# A helical minibinder on a polymerase nucleotidyl transferase domain

Let's begin with the surface our binder covers. It is made of two helical stretches, the loops beside them and a bit of strand, and it mixes acidic side chains with polar and hydrophobic ones. It belongs to a polymerase nucleotidyl transferase domain-containing protein from Candidatus Methanosuratincola.

Here is the target: MAKKVAPAYQSREVIYDRAHWELLGRLRSKALSVMSALCKHGLEGRVHGSVARGDVNPKSDIDIIIPEVAQSFIIEEALTKGGFQIESRELSQATPVHTVKATIYIDQTLKVTFPLIPMRGKEREFYKFGGEAGISEIEAGLRVPGIDKRLMLIVPTDYGHTERSILSYEAEAAKIVGVSLEVVLERVRVLTRRDQIGRTGIFFKRILQENETFEGALSERLSKDPSLRRLLQQRCKR

And here is the starting binder, 80 residues long: DEERERERARLQRAINEVKLAIRLKYYALFFLSKAESRARARGDDGLAGEIAAIMAEIKEQIEPLKELREELKRRKEALA

Structure prediction before any mutation:
Amino acid sequence: MAKKVAPAYQSREVIYDRAHWELLGRLRSKALSVMSALCKHGLEGRVHGSVARGDVNPKSDIDIIIPEVAQSFIIEEALTKGGFQIESRELSQATPVHTVKATIYIDQTLKVTFPLIPMRGKEREFYKFGGEAGISEIEAGLRVPGIDKRLMLIVPTDYGHTERSILSYEAEAAKIVGVSLEVVLERVRVLTRRDQIGRTGIFFKRILQENETFEGALSERLSKDPSLRRLLQQRCKR
Amino acid sequence: DEERERERARLQRAINEVKLAIRLKYYALFFLSKAESRARARGDDGLAGEIAAIMAEIKEQIEPLKELREELKRRKEALA
Repeated sequence: MAKKVAPAYQSREVIYDRAHWELLGRLRSKALSVMSALCKHGLEGRVHGSVARGDVNPKSDIDIIIPEVAQSFIIEEALTKGGFQIESRELSQATPVHTVKATIYIDQTLKVTFPLIPMRGKEREFYKFGGEAGISEIEAGLRVPGIDKRLMLIVPTDYGHTERSILSYEAEAAKIVGVSLEVVLERVRVLTRRDQIGRTGIFFKRILQENETFEGALSERLSKDPSLRRLLQQRCKR
Repeated sequence: DEERERERARLQRAINEVKLAIRLKYYALFFLSKAESRARARGDDGLAGEIAAIMAEIKEQIEPLKELREELKRRKEALA
């Protein structure tokens, strides 16, 4: 139900207290240590979500994406040499036409994700939609705008952030976070549908056993799935 | 006890390094299995046999590393 008589712009300001800034600092310090370890091995890690935007809470995770395809053993080496334990490794694919993602869980709050097949532009934009930041931005203390799972546009301010619904504001939200309107509209449809029917549909997910590699698990799927072979050919041509 | 915590940290680093060594051997096996398959597809059974022999040696090296990992875990647990 839309509300009437309110101003067209319905936003609220959130002011962060000392505990909030301390939590953000701890989460960002931990994110930076992982990103730095990756950087020492030539890997670009970018944190995304609430840690990039600044609107963290005690349940916030640290989500790091390496956007470019890399050999997974290099990533495992970088993390181990950086002093991080690898708790589990997960292979997943959201739909048959999306990339196959690798996720390394370091602890209950921190994970590193990377594609095993090159991402399309819209897949890359998903991370910008929620807000993403690299080492330079984190070191500079910068926070970035992004859209959270409530479909609220989060825009940093000096003392916290402003937030407003992106519903009926999609074009402006797209410009602010730097993604196409098409991506914003798709995310609204997906997230609104999940709320209505509770669907968590993921096409494929598997935790790797100790003797498995990400590339080996991918090869096993490729041997059994012609559609996945076509996807790989399409994205790795030239 | 500070000394116990320093020793636990040392053991944890060693555990992590052994786990990485095991992982890297599984990566080597993956790449070698690809090379073996290509050699067999070309009919080069001599090369494929040489690769398979190296893979067997790597597999044998994994088991002592697993035992070392478990021994290091036991020592760390004894300091808890």

Every structure and every effect on binding that I describe comes from computer prediction, with no laboratory test behind it. A script chooses the mutations, and each design is compared with the best so far, which I call the template.

## The middle of the first helix and the target's Glu210 loop

We first mutate Arg23 to Asn and Phe31 to Ser, and the binder is predicted to bind less strongly. Both sit on its first helix. Arg23 forms a salt bridge with the target's Glu76, lies against Arg89 and hydrogen-bonds to the backbone of Glu210; the shorter Asn manages only a hydrogen bond to Glu76. Ser31 gives up the contact that Phe31 makes with the target's Phe73. Either loss could explain the drop.

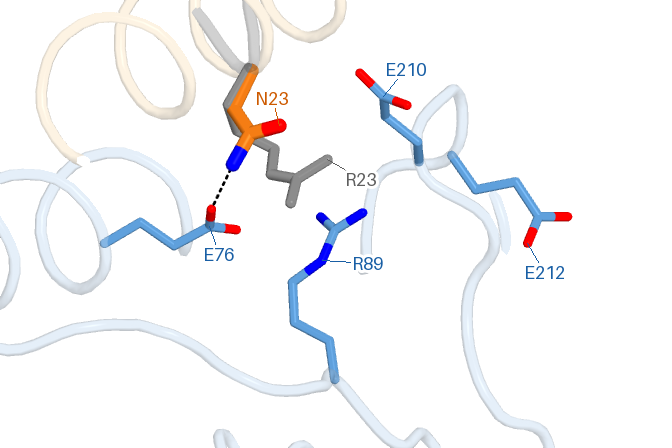
Arg23 to Asn near the target's Glu76, Arg89 and Glu210, with the old side chain gray, the new one orange and target residues blue, as in all the close-ups. Throughout, dashed lines are the polar contacts of just the one model drawn; a bond that most other predictions lack is treated as absent in the text.

After Ile22 to Arg and Arg69 to Glu, predicted affinity stays about level. Ile22 only grazes the target's Glu210, whereas Arg22 forms a salt bridge with it. Meanwhile position 69, on the second helix, trades its own bridge to Glu210 for a like charge nearby. The two effects may cancel, and we keep the starting template.

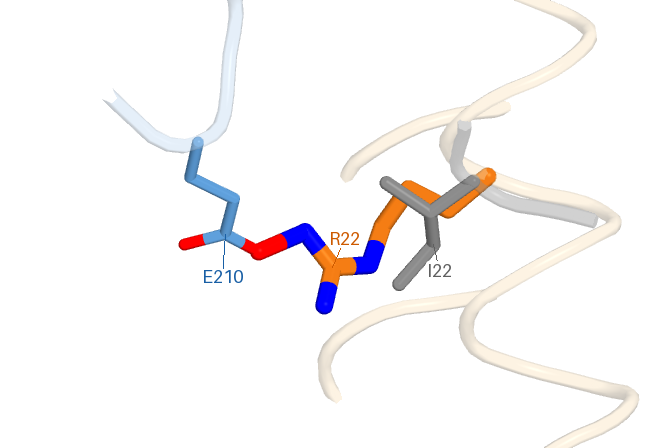
Ile22 to Arg beside the target's Glu210.

With Leu24 to Val and Phe30 to Leu, the modelled hold on the target loosens sharply. In the template, Leu24 rests on the target's Phe73, and Phe30 covers Glu215 and Gly216. Both replacements stay hydrophobic but are smaller, so they may leave gaps. That is only an inference, since the model cannot place this binder reliably.

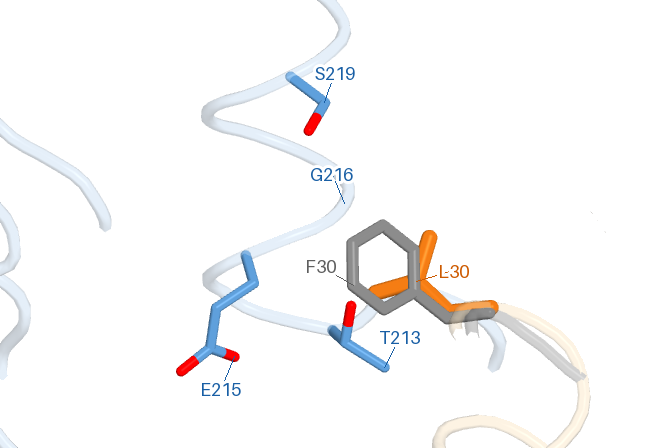
Phe30 to Leu, laid onto the earlier design's pose, near the target's Glu215, Gly216 and Ser219.

Lys34 to Met with Arg69 to His presumably makes a far poorer binder than the template. Lys34, further along the first helix, has no lasting contact with the target, while Arg69 pairs with Glu210. His is shorter and mostly neutral, but we have just seen that bridge given up without penalty when Arg22 supplies another. With no trustworthy pose here, the cause stays open.

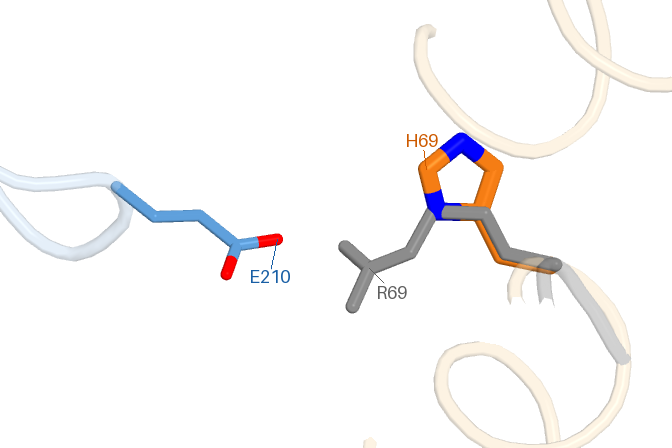
Arg69 to His, laid onto the earlier design's pose, beside the target's Glu210.

## Along the target's helix from Phe73 to Thr80

Now mutate Arg13 to Gln and Lys19 to Ser, and we expect stronger binding. Arg13, early in the first helix, has no steady partner, but the amide of Gln13 hydrogen-bonds to the backbone of the target's Thr80. Position 19 exchanges a faint contact with the target's Gln85 and Ile86 for one with Glu210, and the binder's Ile22 now settles against Glu210. The new hydrogen bond is a plausible contributor. Both mutations enter the template.

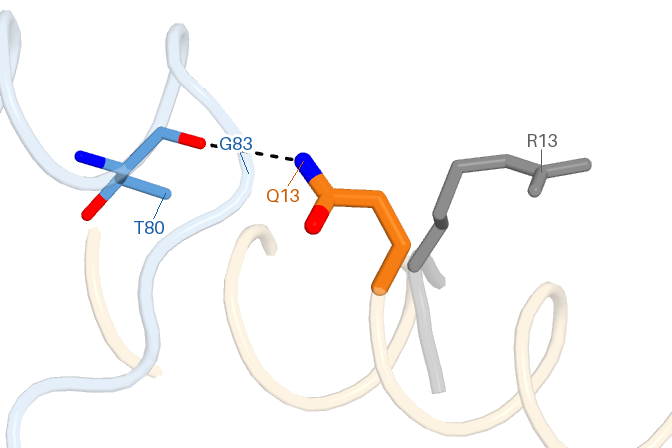
Arg13 to Gln near the target's Thr80 and Gly83.

Following Phe31 to Tyr and Ala35 to Gly, computed affinity increases. Tyr31 keeps the ring against the target's Phe73 and adds a hydroxyl that can account for its new hydrogen bond to Gln71. Position 35, a turn further on, makes no steady contact before or after. Tyr offers the visible explanation, though the pair is never separated, and we carry both forward.

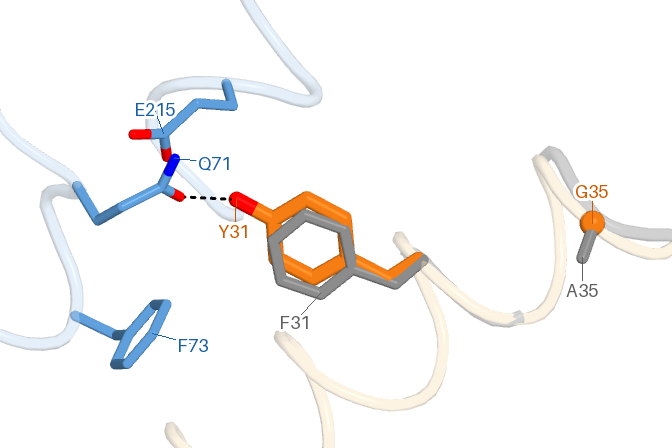
Phe31 to Tyr and Ala35 to Gly, with the target's Gln71, Phe73 and Glu215.

With Gln13 to Asp and Tyr27 to Lys, the predicted grip becomes much looser. Asp13 loses the bond to the target's Thr80 backbone, whose carbonyl would need a donor that Asp lacks. Tyr27, in the middle of the interface, packs against the target's Ser72, Phe73, Glu76 and Thr213 and hydrogen-bonds to Ser72 and Glu76. Lys keeps Phe73 and Thr213 and finds a salt bridge with Glu215, which apparently cannot offset the combined losses.

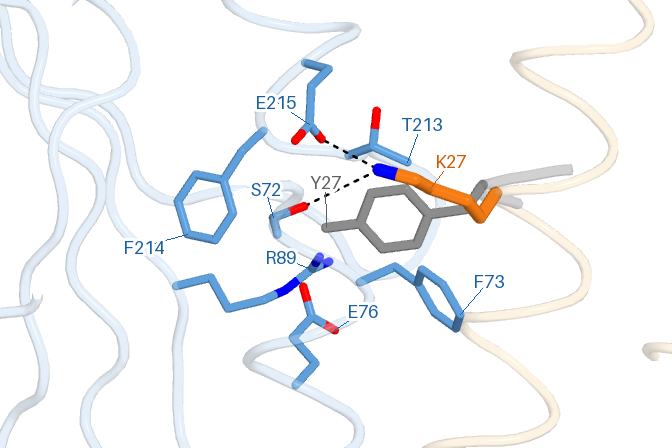
Tyr27 to Lys among the target's Ser72, Phe73, Glu76, Thr213 and Glu215.

Asn16 to Ser with Lys66 to Arg presumably leaves binding on par with the template. Asn16 leans on the target's Gln85, while the smaller Ser just brushes Gln85 and Thr80. On the second helix, Arg66 turns a glancing contact with the target's Glu210 into a salt bridge, and the binder's Gln12 picks up a hydrogen bond to Gln85. Gains and losses seem to balance, so the template stands.

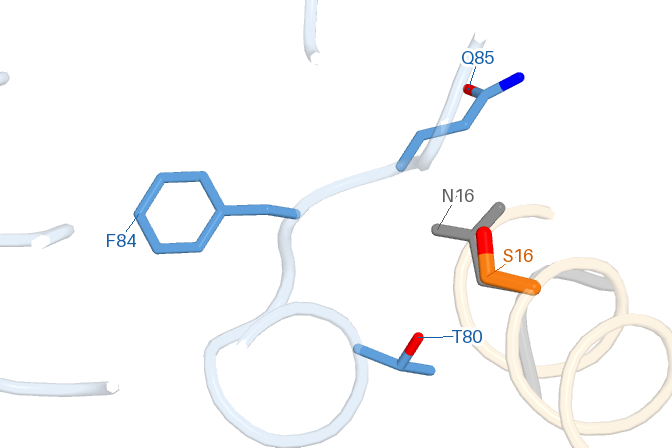
Asn16 to Ser near the target's Thr80, Phe84 and Gln85.

If we mutate Tyr27 to Glu and Phe30 to Tyr, the binder is predicted to bind far less strongly. Glu27 would replace a ring with a negative charge next to the target's Glu76. Phe30 lies over the target's Glu215, Gly216 and Ser219, where an extra hydroxyl may not fit. No dependable pose emerges to test either idea.

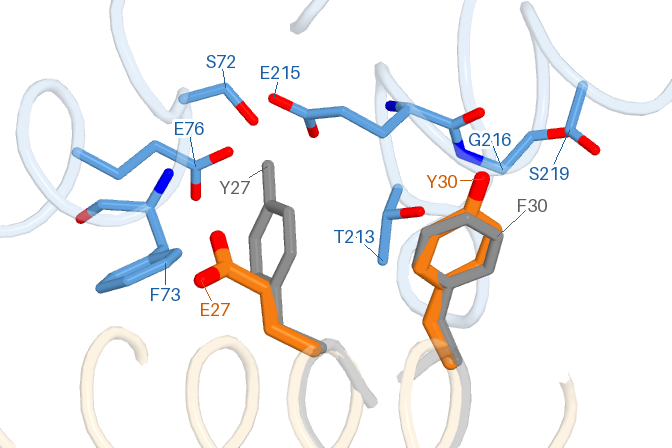
Tyr27 to Glu and Phe30 to Tyr, laid onto the earlier design's pose, near the target's Phe73, Glu76, Glu215 and Gly216.

After Glu17 to Leu and Leu20 to Val, modelled affinity falls steeply. Glu17 only skims the target's Thr80, and Leu17 has no steady contact. Leu20 spans the target's Glu76, Glu77 and Thr80, but the shorter Val reaches only Thr80. The binder's Gln13 also loses its hydrogen bond, and Arg23 moves off the target's Arg89, suggesting that this stretch of helix seats less well.

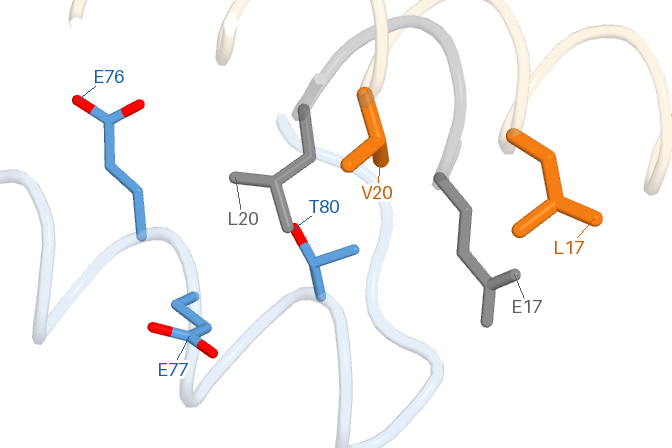
Leu20 to Val and Glu17 to Leu opposite the target's Glu76, Glu77 and Thr80.

## The flanks of the interface

With Gln13 to Arg and Arg69 to Lys, the computed hold loosens greatly. Lys69 preserves the salt bridge to the target's Glu210, but restoring Arg13 removes the bond to Thr80. The binder's Leu20, Ile22 and Phe30 each lose some packing, while Arg23 gains contact with the target's Glu76 and Glu210. This looks like a small shift of the whole helix, which we cannot assign to one mutation.

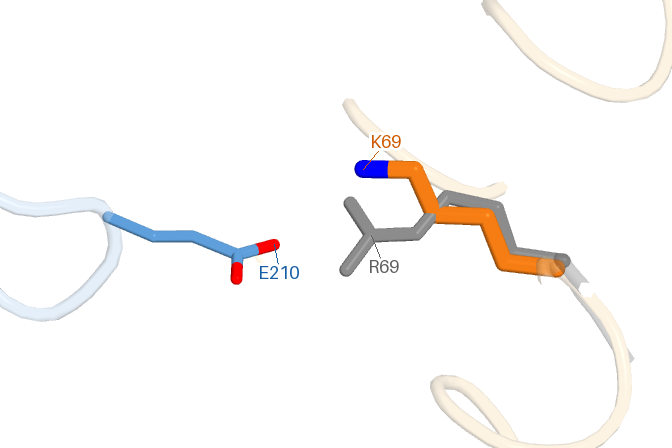
Arg69 to Lys beside the target's Glu210.

Ala14 to Gln with Lys25 to Arg presumably gives a better binder than the template. Neither of these first-helix positions touches the target steadily, before or after, and the binder's Tyr31 even loses its hydrogen bond to the target's Gln71. The contacts do not explain this gain. Both mutations join the template.

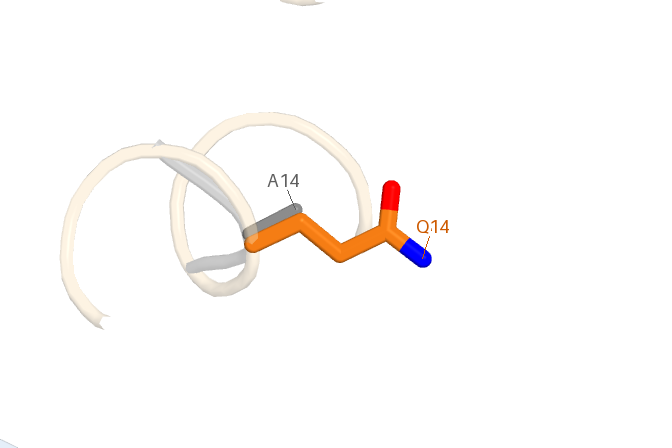
Ala14 to Gln, with no target residue close enough to be drawn.

Mutate Arg25 to Asn and Arg69 to Lys, and we expect weaker binding. Position 25 still has no partner on the target, and Lys69 still bridges to Glu210, so again the contacts offer no answer. Asn is less comfortable in a helix than Arg, which could matter. So could Lys69, which appears in both this design and an earlier one with lower predicted affinity.

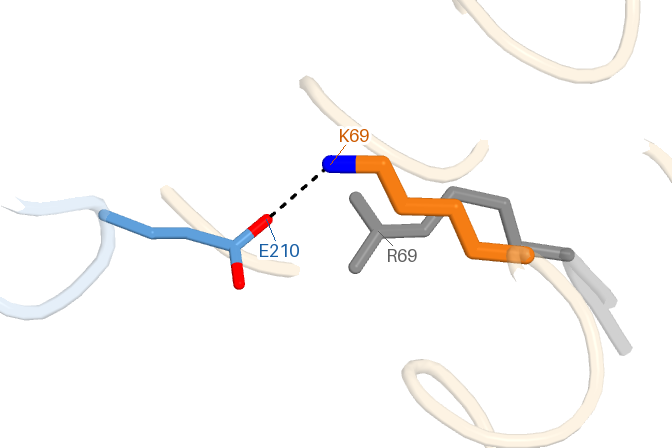
Arg69 to Lys, with the target's Glu210.

## The patch around the target's Gly216

Following Glu17 to Tyr and Phe30 to Arg, predicted affinity decreases sharply. Tyr17 turns a light touch on the target's Thr80 and Lys81 into packing against Lys81. Arg30 still lies along the target's Glu215 and Gly216, reaches Thr213 and hydrogen-bonds to Ser219. Elsewhere, though, the binder's Leu20, Arg23 and Tyr31 lose their packing on the target's Glu76, Arg89 and Phe73, respectively. The new contacts may come at the price of the overall fit.

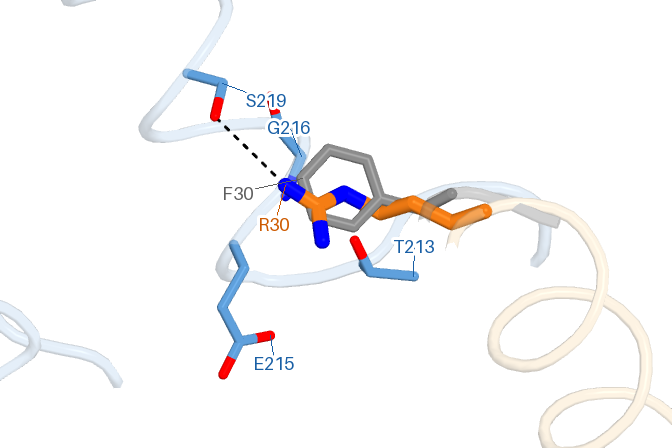
Phe30 to Arg over the target's Thr213, Glu215, Gly216 and Ser219.

With Phe30 to Gln and Arg69 to Asp, the expected hold becomes far weaker. Gly216 of the target has no side chain, so it plausibly offers a flat spot that suits the Phe ring better than a flexible amide. Asp69 would also set a negative charge where Arg pairs with the target's Glu210. The model finds no convincing placement, so both explanations remain tentative.

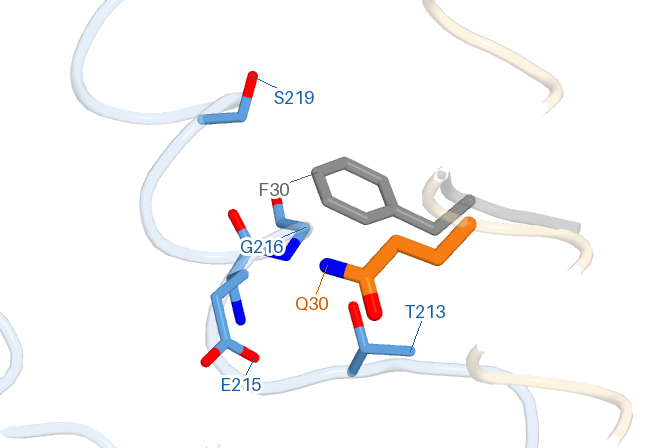
Phe30 to Gln, laid onto the earlier design's pose, over the target's Glu215, Gly216 and Ser219.

## From the target's Thr80 across to Asn211

Gln13 to Ser with Glu17 to Leu presumably makes the binder inferior to the template. Ser13 seems too short to keep the hydrogen bond to the target's Thr80 backbone. Leu17 grazes Thr80 and loses the faint contact with Lys81. Leu17 comes with a smaller drop here than alongside Val20, hinting that shortening Leu20 matters in that earlier design.

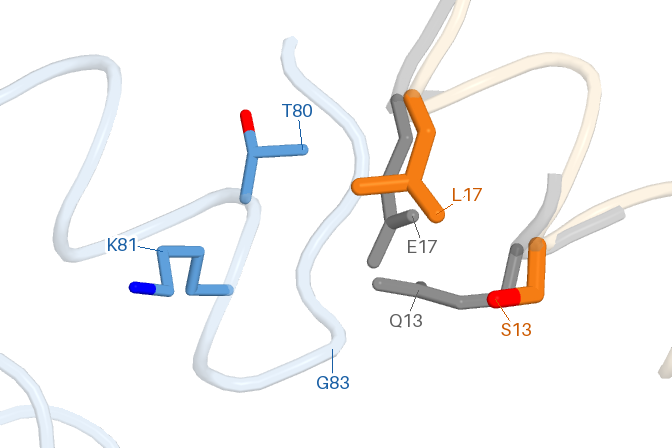
Gln13 to Ser and Glu17 to Leu near the target's Thr80, Lys81 and Gly83.

If Leu20 is mutated to Lys and Leu24 to Glu, the binder is predicted to bind much less strongly. Lys might look attractive beside the target's Glu76 and Glu77, but Leu20 uses them, with Thr80, as a packing surface. Glu24 would put a charge against the target's Phe73. Burying charges is costly, a likely reason here, although the pose is too uncertain to check.

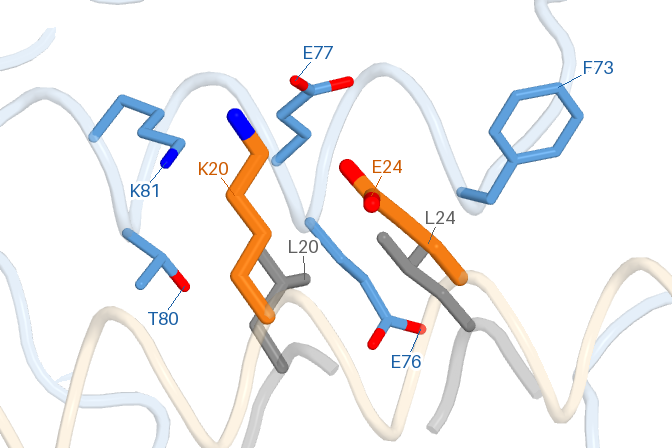
Leu20 to Lys and Leu24 to Glu, laid onto the earlier design's pose, facing the target's Phe73, Glu76, Glu77 and Thr80.

After Arg23 to Ser and Tyr26 to His, computed affinity drops a long way. Ser is too short and uncharged to replace the salt bridge from Arg23 to the target's Glu76, and His offers a smaller ring where Tyr26 rests on Glu210 and Asn211. The model cannot settle on a pose, so we cannot divide the blame.

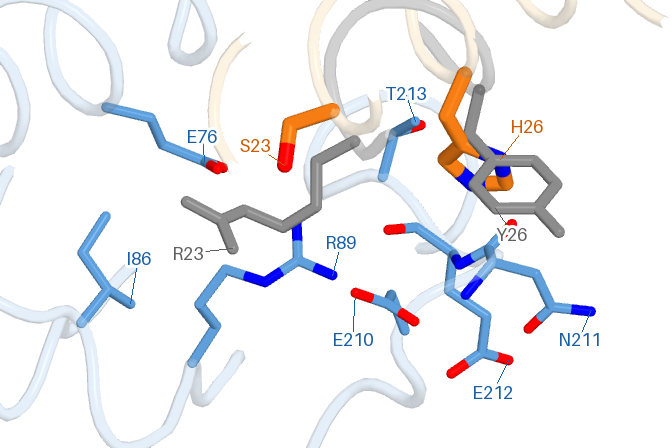
Arg23 to Ser and Tyr26 to His, laid onto the earlier design's pose, near the target's Glu76, Arg89, Glu210 and Asn211.

## What this surface asks of a binder

The best design carries Arg13 to Gln, Ala14 to Gln, Lys19 to Ser, Lys25 to Arg, Phe31 to Tyr and Ala35 to Gly. It is predicted to bind far better than the start, with a confidently modelled interface.

Here is its sequence: DEERERERARLQQQINEVSLAIRLRYYALFYLSKGESRARARGDDGLAGEIAAIMAEIKEQIEPLKELREELKRRKEALA

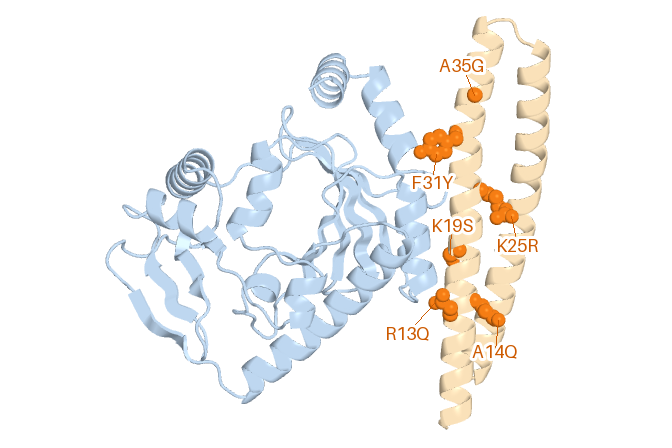
The whole final complex, with the target pale blue, the binder pale orange and the side chains that differ from the start as orange spheres.

Because mutations always come in pairs, our lessons about single positions are inferences. The predictions favor a first helix with full-sized hydrophobic and aromatic side chains: Leu20 across the target's Glu76, Glu77 and Thr80, Leu24 and Tyr31 on Phe73, Tyr26 on the Glu210 loop, Tyr27 bonding to Ser72 and Glu76, and Phe30 over Gly216.

Around these, they favor polar side chains with enough reach: Gln13 for the target's Thr80 backbone, Arg23 for Glu76, and an Arg for Glu210, supplied here by position 69. The binder's positions 16, 22 and 66 appear more forgiving.

What the predictions discourage is shrinking the leucines, replacing Tyr27 or Phe30, or putting charges at these packing positions. Acidic as this surface is, the modelled binders do best when they keep its central patch covered with rings and leucines.